# Changing a nanobody's interface with a PemK/MazF toxin

The target is a *Paracoccus* toxin of the PemK/MazF family, from a type II toxin-antitoxin system. The binding site consists mostly of loops rich in basic residues, alongside a small hydrophobic patch on the strands.

Target sequence, possibly one domain of the protein: MTRGDLVAVALQGDHGKPRPALIIQADQFPGTATVTVLLVTSTLVDAPLLRLTVEPSPENGLRKPSQIMIDKPMTVRIDKIGAAFGRLDDAALVSVNRSLALFLGLAG

Starting nanobody: QVQLQESGGGLVQAGGSLRLSCAASGNTFSRYWNGWYRQAPGKEREFVAGIEGRATNYADSVKGRFTISRDNAKNTVYLQMNSLKPEDTAVYYCAAIGLDGSEEYWGQGTQVTVSS

The two are predicted to dock like this:
């Protein structure tokens, strides 16, 4: 499990039903009880600062156009994270990094 | 496309056991989360058990009595139901959900009736 992996997560109240998420926790922080992720959705909206649209590819494992939700970081217990089903390409991950820095007020 | 078909339901006395099966056609289960849900008359469908890889999850009301398992070679998910109670009476549905959450398939359901 590394930063940039797309994983299925089980959120509280979802009973293990998969929700896609992007690992954004830096690889320098392995072995933590929780992992920081961004939620992913196939419900598309026109909000380019808060949503990064990703098209399906064999590498990312998505079946539909989906959006990385820049404004929905959350921590998930490691035992609620399933196997990676794909990986975001480097160009998309650079865009996530840029948008996340802006959203978190780190782009100075 | 995935098509799901449940089987193994029926009438059983309280304290008895049943084993439900959910056979899939089309794609293999290896890239899917599988779940069992149930719905009693006049109630909302509720979660019973789920499986992905080796990870299992159960509703509190069935922990210790029900066991979910999966045979990927047979494309089949099972629910072993022991120590059945009248409260377990419901139509049981199986589900397959793609790991990216975008694909969701349901079976037609199988009736389980537990008599006292």
């Amino acid at each position: 499990m590394t930063r940039g992996d797309l994983v299925a997560v089980a959120l509280q109240g979802d009973h293990g039903k998969p929700r896609p998420a992007l690992i954004i926790q830096a690889d320098q922080f392995p072995g933590t009880a929780t992992v920081t992720v961004l939620l992913v959705t196939s419900t598309l909206v026109d909000a380019p600062l808060l949503r990064l649209t990703v098209e399906p590819s064999p590498e990312n494992g998505l079946r539909k156009p989906s959006q990385i939700m820049i404004d929905k970081p959350m921590t998930v217990r490691i035992d609620k994270i399933g196997a990676a089903f794909g990986r975001l390409d480097d160009a998309a991950l650079v865009s996530v990094n840029r948008s996340l820095a802006l959203f978190l007020g780190l782009a100075g | 496309q995935v098509q799901l078909q449940e089987s193994g339901g029926g009438l059983v006395q309280a304290g008895g056991s049943l084993r439900l099966s959910c056979a899939a056609s089309g794609n293999t289960f290896s890239r899917y989360w599988n779940g069992w849900y149930r719905q009693a008359p006049g109630k909302e469908r509720e979660f019973v058990a789920g499986i992905e890889g080796r990870a299992t999850n159960y509703a509190d009301s069935v922990k210790g009595r029900f066991t979910i398992s999966r045979d990927n070679a047979k494309n089949t998910v099972y629910l072993q139901m022991n120590s059945l109670k009248p409260e377990d009476t419901a139509v049981y549905y199986c589900a397959a959900i793609g790991l990216d959450g975008s694909e969701e398939y349901w079976g037609q359901g199988t009736q389980v009736t537990v008599s006292s």

Numbering runs sequentially along each chain rather than by an antibody scheme. All structures and changes in binding here are predictions, not measurements.

At the start, the binder's Trp33 lies over target residues Gly16 to Pro18. In its CDR3, Leu99 meets target Ala8 and Phe85, while Glu103 and Glu104 form salt bridges with target Arg63 and Lys17, respectively. Each trial changes the parent sequence, meaning the best design so far.

## CDR2 and the target's 80–83 loop

Trial 1 is E52Q+A55M. Binder Glu52 only grazes target Gly82 and Ala83, and Ala55 makes no lasting contact. The variant behaves as an improved binder in the prediction and becomes the parent sequence. Gln52 rests against Gly82 and hydrogen-bonds to the Ala83 backbone, Met55 covers target Lys80 to Gly82, and binder Asn57 gains a hydrogen bond to Lys80. CDR2 probably sits more snugly, though this trial cannot divide the credit.

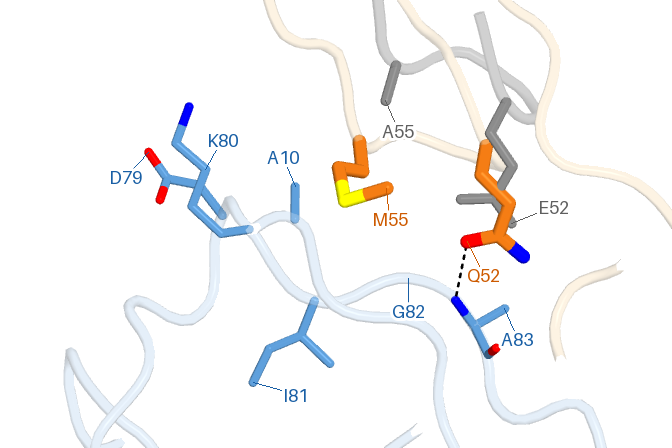
E52Q+A55M near target Lys80 to Ala83, with old side chains in gray, new ones in orange and target residues in blue. Throughout, dashed lines are the polar contacts of just the one model drawn; a bond that most other predictions lack is treated as absent in the text.

Trial 2, M55L+L99W+E103M, replaces the binder's Met55 on the 80–83 loop, Leu99 on target Ala8 and Phe85, and Glu103, which pairs with target Arg63. The variant is predicted to perform far worse than the parent sequence. No reliable binding pose emerges. Methionine cannot keep the salt bridge and tryptophan may crowd the hydrophobic patch, but neither effect is isolated.

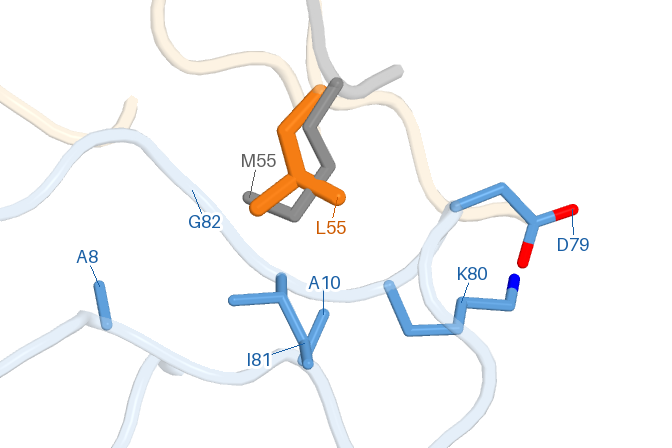
M55L beside target Asp79 to Gly82.

Trial 3 is Q52K+T56R+E104S. Binder Gln52 holds the target's Ala83 backbone, Thr56 brushes target Lys80, and Glu104 pairs with target Lys17. The result is a large predicted loss of affinity, with no dependable pose. Adding positive charges while removing a negative one plausibly suits this basic site poorly.

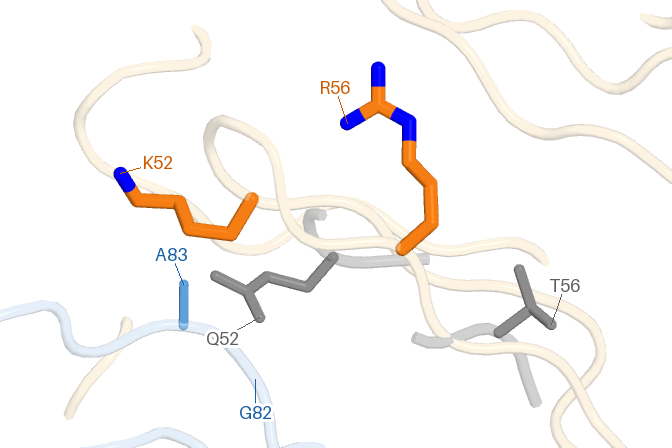
Q52K+T56R near target Gly82 and Ala83.

Trial 4, R54P, replaces a binder arginine that has no persistent target contact. The change is predicted to be neutral for binding and is not kept. Pro54 just reaches target Ala83, and the loop apparently tolerates its rigid ring.

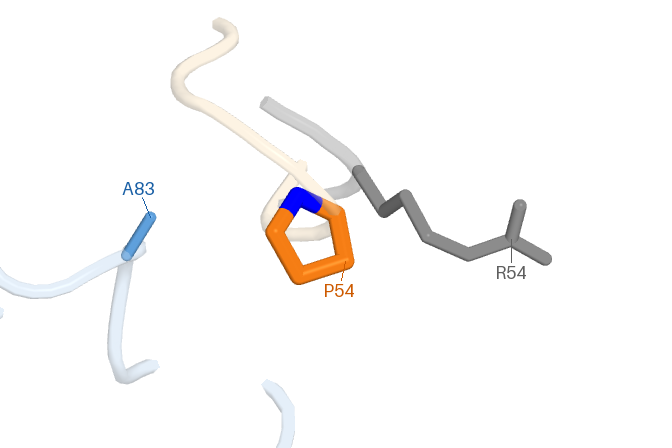
R54P next to target Ala83.

## CDR3 between target Arg63 and Phe85

Trial 5 is N57Y+D100I. Binder Asn57 hydrogen-bonds to target Lys80, while Asp100 lies against target Leu62 and Phe85 and hydrogen-bonds to the Arg63 backbone. Predicted binding strength is far lower than for the parent sequence, and the pose is uncertain. Isoleucine cannot make aspartate's side-chain hydrogen bonds, though the bulky tyrosine could also be responsible.

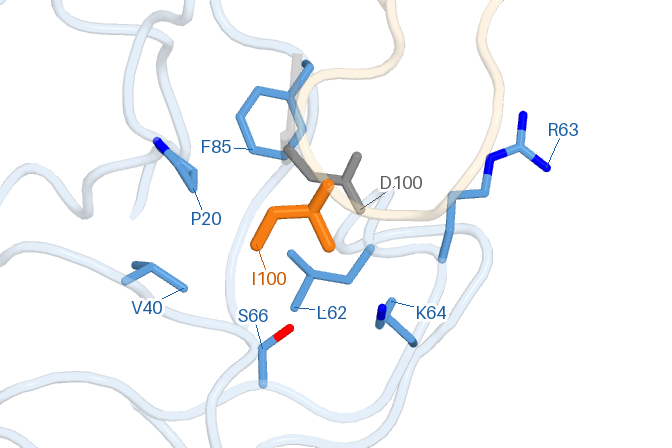
D100I among target Leu62, Arg63 and Phe85.

Trial 6, N57D+L99M, alters the same binder asparagine and the leucine on target Ala8 and Phe85. The variant behaves as a compromised binder in the model. Asp57 bonds to target His15 instead of Lys80, and Met99 adds a contact with target Pro18. Meanwhile, binder Tyr37 loses its bond to the His15 backbone, Ile97 leaves target Lys17, and Asp100 leaves Phe85. The new contacts seem not to repay those losses.

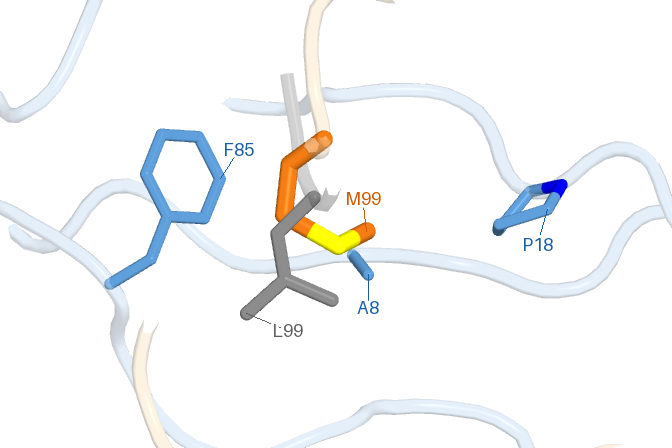
L99M with target Ala8, Pro18 and Phe85.

Trial 7, G98A, adds a methyl group to a binder glycine with no regular target contact. The variant is predicted to perform on par with the parent sequence and is set aside. Ala98 skims target Arg63, and binder Asp100 settles against that arginine. There appears to be room for the methyl but little use for it.

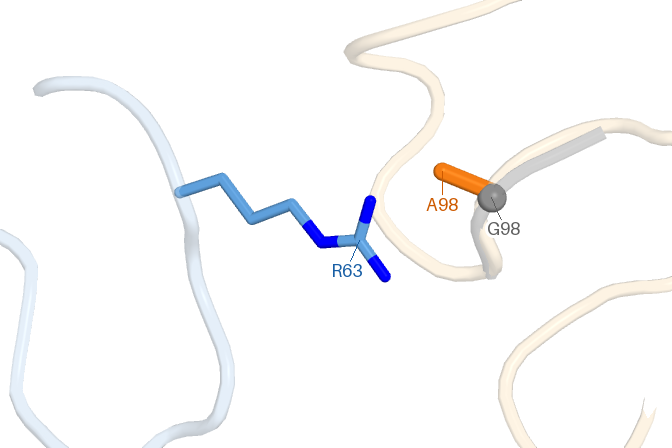
G98A beside target Arg63.

Trial 8 is Y32W+D100L+E103D. Binder Tyr32 has no stable contact, Asp100 bonds to the backbone of target Arg63, and Glu103 pairs with its side chain. Predicted affinity drops sharply. Leu100 shifts to target Pro20 and Ser42, while Trp32 and Asp103 only brush Arg63. Losing both polar links to that arginine is a likely cause.

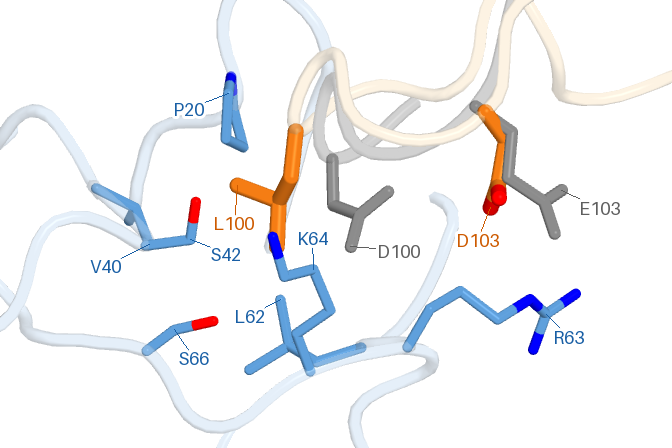
D100L+E103D near target Pro20, Ser42 and Arg63, with the old binder laid onto the new pose.

## The target's 80–83 loop, Arg63 and the patch between

Trial 9 is R54P+M55V+E103D. Binder Arg54 makes no steady contact, Met55 covers target Lys80 to Gly82, and Glu103 pairs with target Arg63. The combination is predicted to be favorable for binding and becomes the parent sequence. Pro54 stays clear of the target, and Val55 touches the loop only lightly. Asp103 keeps the salt bridge, and binder Asp100 now forms one with Arg63 too.

That closer pairing may explain the gain, although no single change can be credited. E103D also appears in trial 8, a reminder that a combination's result need not apply to each member.

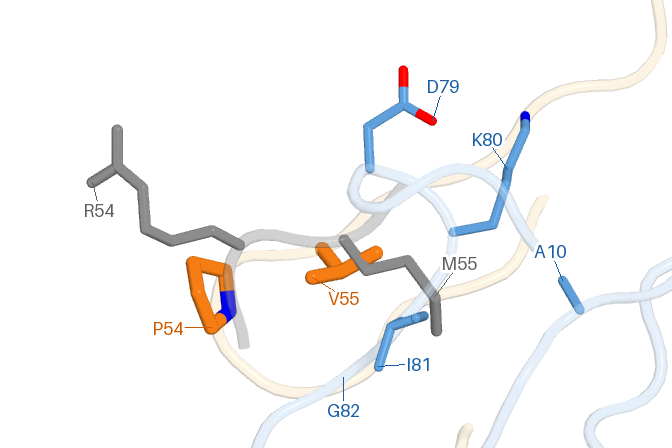
M55V+R54P near target Asp79 to Gly82.

Trial 10 is N57K+L99W+G101N. Binder Asn57 bonds to target Lys80, Leu99 meets target Ala8 and Phe85, and Gly101 grazes target Pro20 and Ser42. Binding is predicted to be much weaker than for the parent sequence, and no trustworthy pose is found. Lys57 may repel Lys80, and the larger CDR3 residues may not fit.

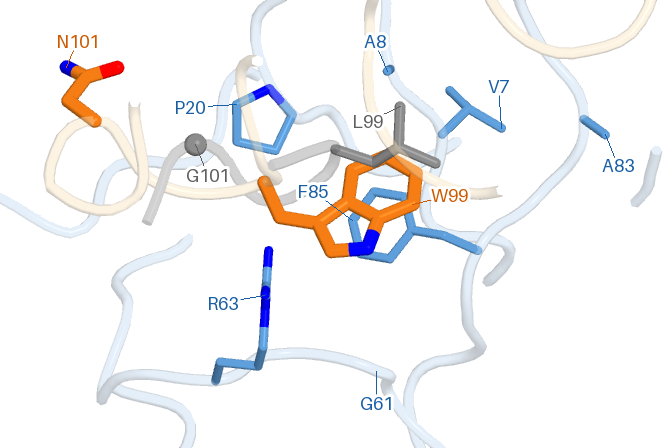
L99W+G101N near target Ala8, Pro20 and Phe85, with the variant laid onto the earlier design's pose.

Trial 11, N57D+I97M+G101H, changes binder Asn57 and Gly101 again, along with Ile97, which rests on target Lys17 and Pro18. The variant is modelled as a badly compromised binder, without a settled pose. Histidine may need more space than glycine leaves, but the cause cannot be assigned.

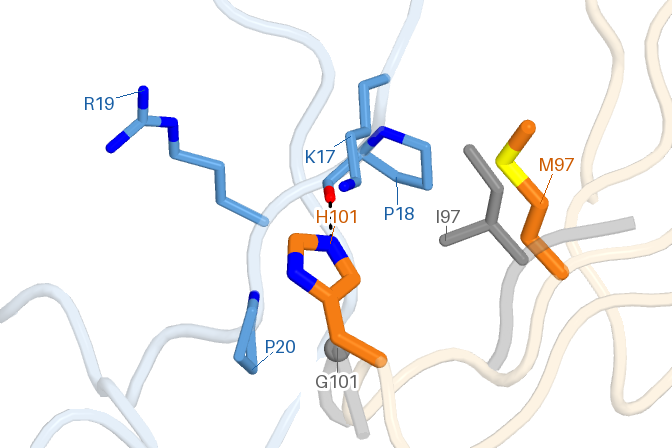
G101H+I97M beside target Lys17 to Pro20.

## CDR1 and CDR2 side chains

Trial 12, Y32E, replaces a binder tyrosine that now hydrogen-bonds to target Arg63. The variant is predicted to perform worse than the parent sequence. Glu32 does form a salt bridge with Arg63, but binder Arg31 loses a hydrogen bond to the backbone of target Gly61. With Asp100 and Asp103 already serving the arginine, another acid may add too little to replace the ring.

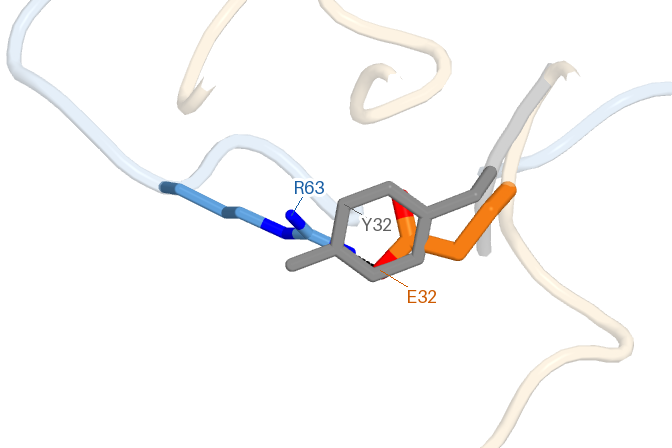
Y32E facing target Arg63.

Trial 13, N57I, replaces the binder asparagine that hydrogen-bonds to target Lys80. It gives a predicted gain in affinity and becomes the parent sequence. Ile57 nestles against Lys80 and target Ile81, while binder Gln52 and Val55 close in on target Ala83. Binder Trp33 trades target Gly16 and Lys17 for Ala10. A lysine has a long hydrocarbon stem, and covering it and the adjacent isoleucine probably pays more than a surface hydrogen bond.

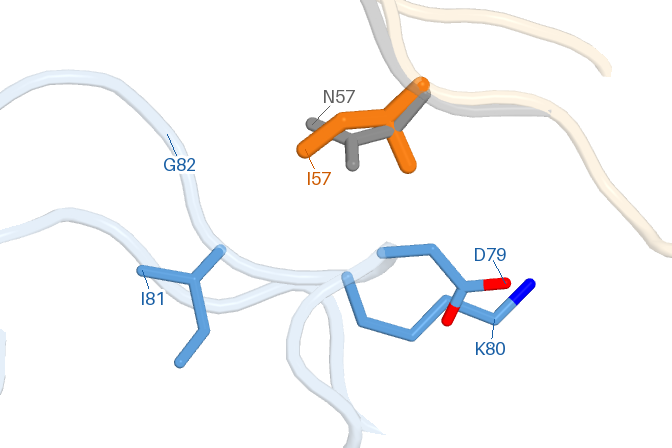
N57I against target Lys80 and Ile81, with the old binder laid onto the new pose.

Trial 14, Q52E, restores the starting residue where binder Gln52 contacts target Gly82 and Ala83 and bonds to the latter's backbone. The change is predicted to be strongly unfavorable for binding. Glu52 keeps a backbone hydrogen bond but loses the close packing. The two side chains are almost the same shape, so the likely cost is taking a charge out of water with no opposite charge to meet it. This suggests that E52Q contributes to the gain in trial 1.

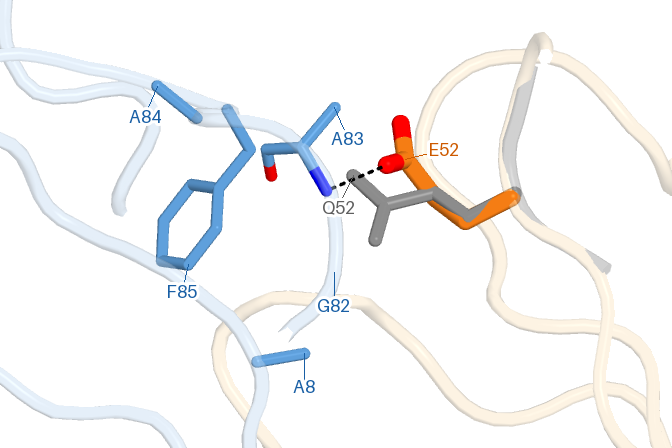
Q52E beside target Gly82, Ala83 and Phe85.

Trial 15, R31M, replaces a binder arginine that lies against target Arg63 despite their like charges. Predicted binding strength seems level with the parent sequence, which is retained. Met31 makes only glancing contact with target Gly61 and Arg63. Relieved repulsion and lost packing may cancel.

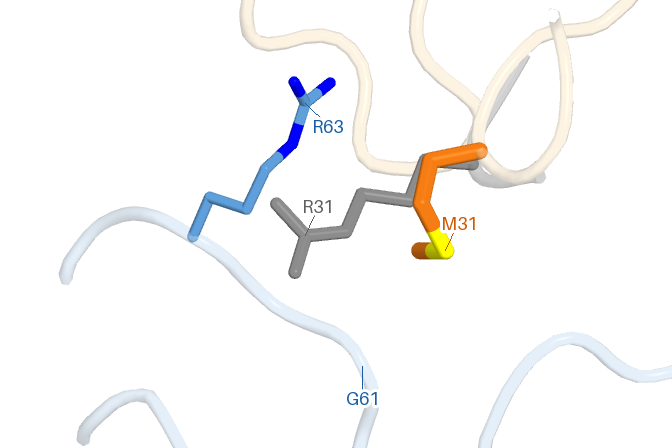
R31M near target Gly61 and Arg63.

## The binder's polar contacts with target Arg63

Trial 16 is Y58T+S102W+D103P. The backbone of binder Tyr58 bonds to target Lys80, Ser102 bonds to target Arg63 and touches Lys64, and Asp103 pairs with Arg63. The variant behaves as a severely compromised binder in the prediction. Thr58 and Pro103 make no lasting contact, and Trp102 merely skims target Ser42 and Lys64. Losing polar anchors on both sides of the interface probably accounts for this.

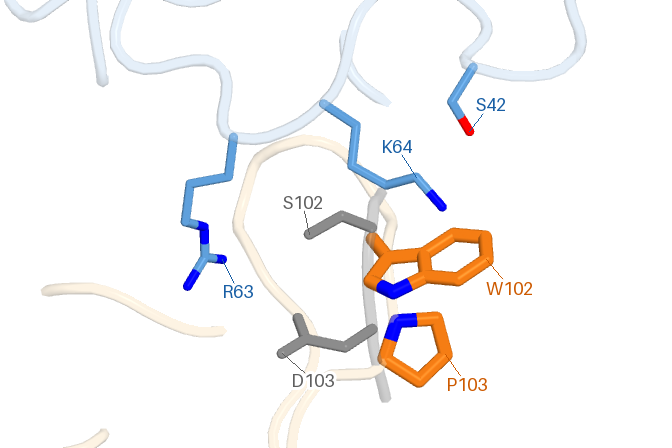
S102W+D103P near target Ser42, Arg63 and Lys64.

Trial 17 is Y32F+L99I+D103E. Binder Tyr32 hydrogen-bonds to target Arg63, Leu99 rests on target Phe85, and Asp103 forms a salt bridge with Arg63. Conservative as these changes look, the variant is predicted to perform far worse than the parent sequence. Phe32 lacks the hydroxyl and loses the hydrogen bond, but Ile99 and Glu103 keep their partners. The contacts do not fully explain so large a drop.

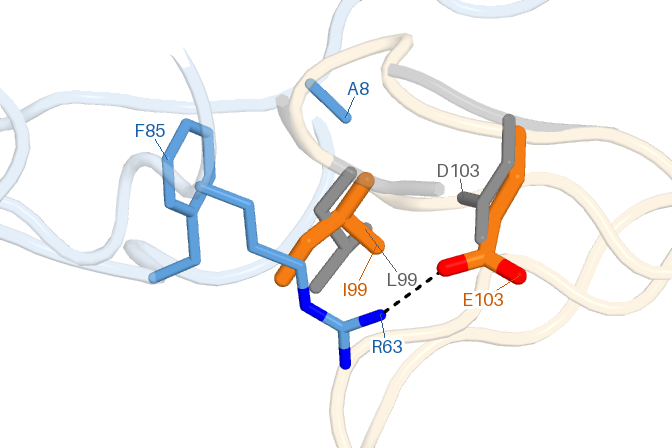
L99I+D103E with target Ala8, Arg63 and Phe85.

## What the target wants from a binder

The best design comes from trial 13 and carries E52Q+R54P+A55V+N57I+E103D relative to the start. It is predicted to bind far better than the starting nanobody, with a confidently modelled interface.

Final sequence: QVQLQESGGGLVQAGGSLRLSCAASGNTFSRYWNGWYRQAPGKEREFVAGIQGPVTIYADSVKGRFTISRDNAKNTVYLQMNSLKPEDTAVYYCAAIGLDGSDEYWGQGTQVTVSS

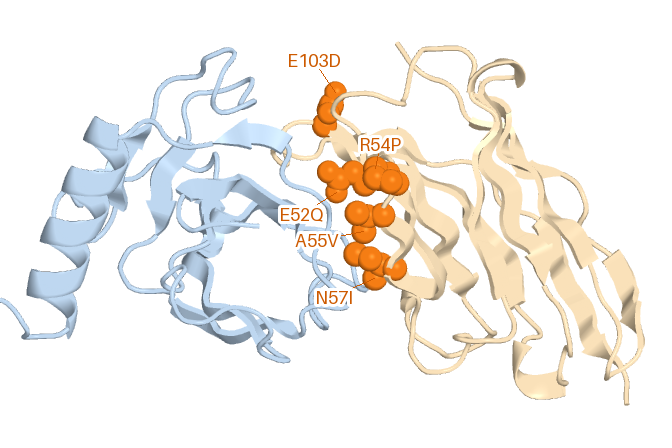
The final complex, with the target in pale blue, the binder in pale orange and side chains that differ from the start as orange spheres.

Along the target's 80–83 loop, the predictions favor uncharged side chains that fit closely: glutamine at binder position 52 for the Ala83 backbone and isoleucine at 57 for Lys80 and Ile81. Single changes support both. Valine at 55 and proline at 54 accompany them without a demonstrated benefit of their own.

Around target Arg63, the favored design keeps a polar cluster of binder Tyr32, Asp100, Ser102 and Asp103. Binder Leu99 covers target Phe85, Trp33 and Ile97 cover Pro18, and Glu104 pairs with Lys17. In the framework, binder Asp60 pairs with target Arg77 and Lys80. Much of this is supported only by the modelled contacts or by combined changes.

The predictions disfavor glutamate at binder positions 32 and 52, so a basic target does not reward acids everywhere. They also disfavor combinations that add positive charge to CDR2, remove the CDR3 acids, or put bulky residues at 99, 101 or 102. The preferred pattern is hydrophobic cover for hydrocarbon surfaces, neutral polar groups for exposed backbone, and acids where a basic partner still needs one.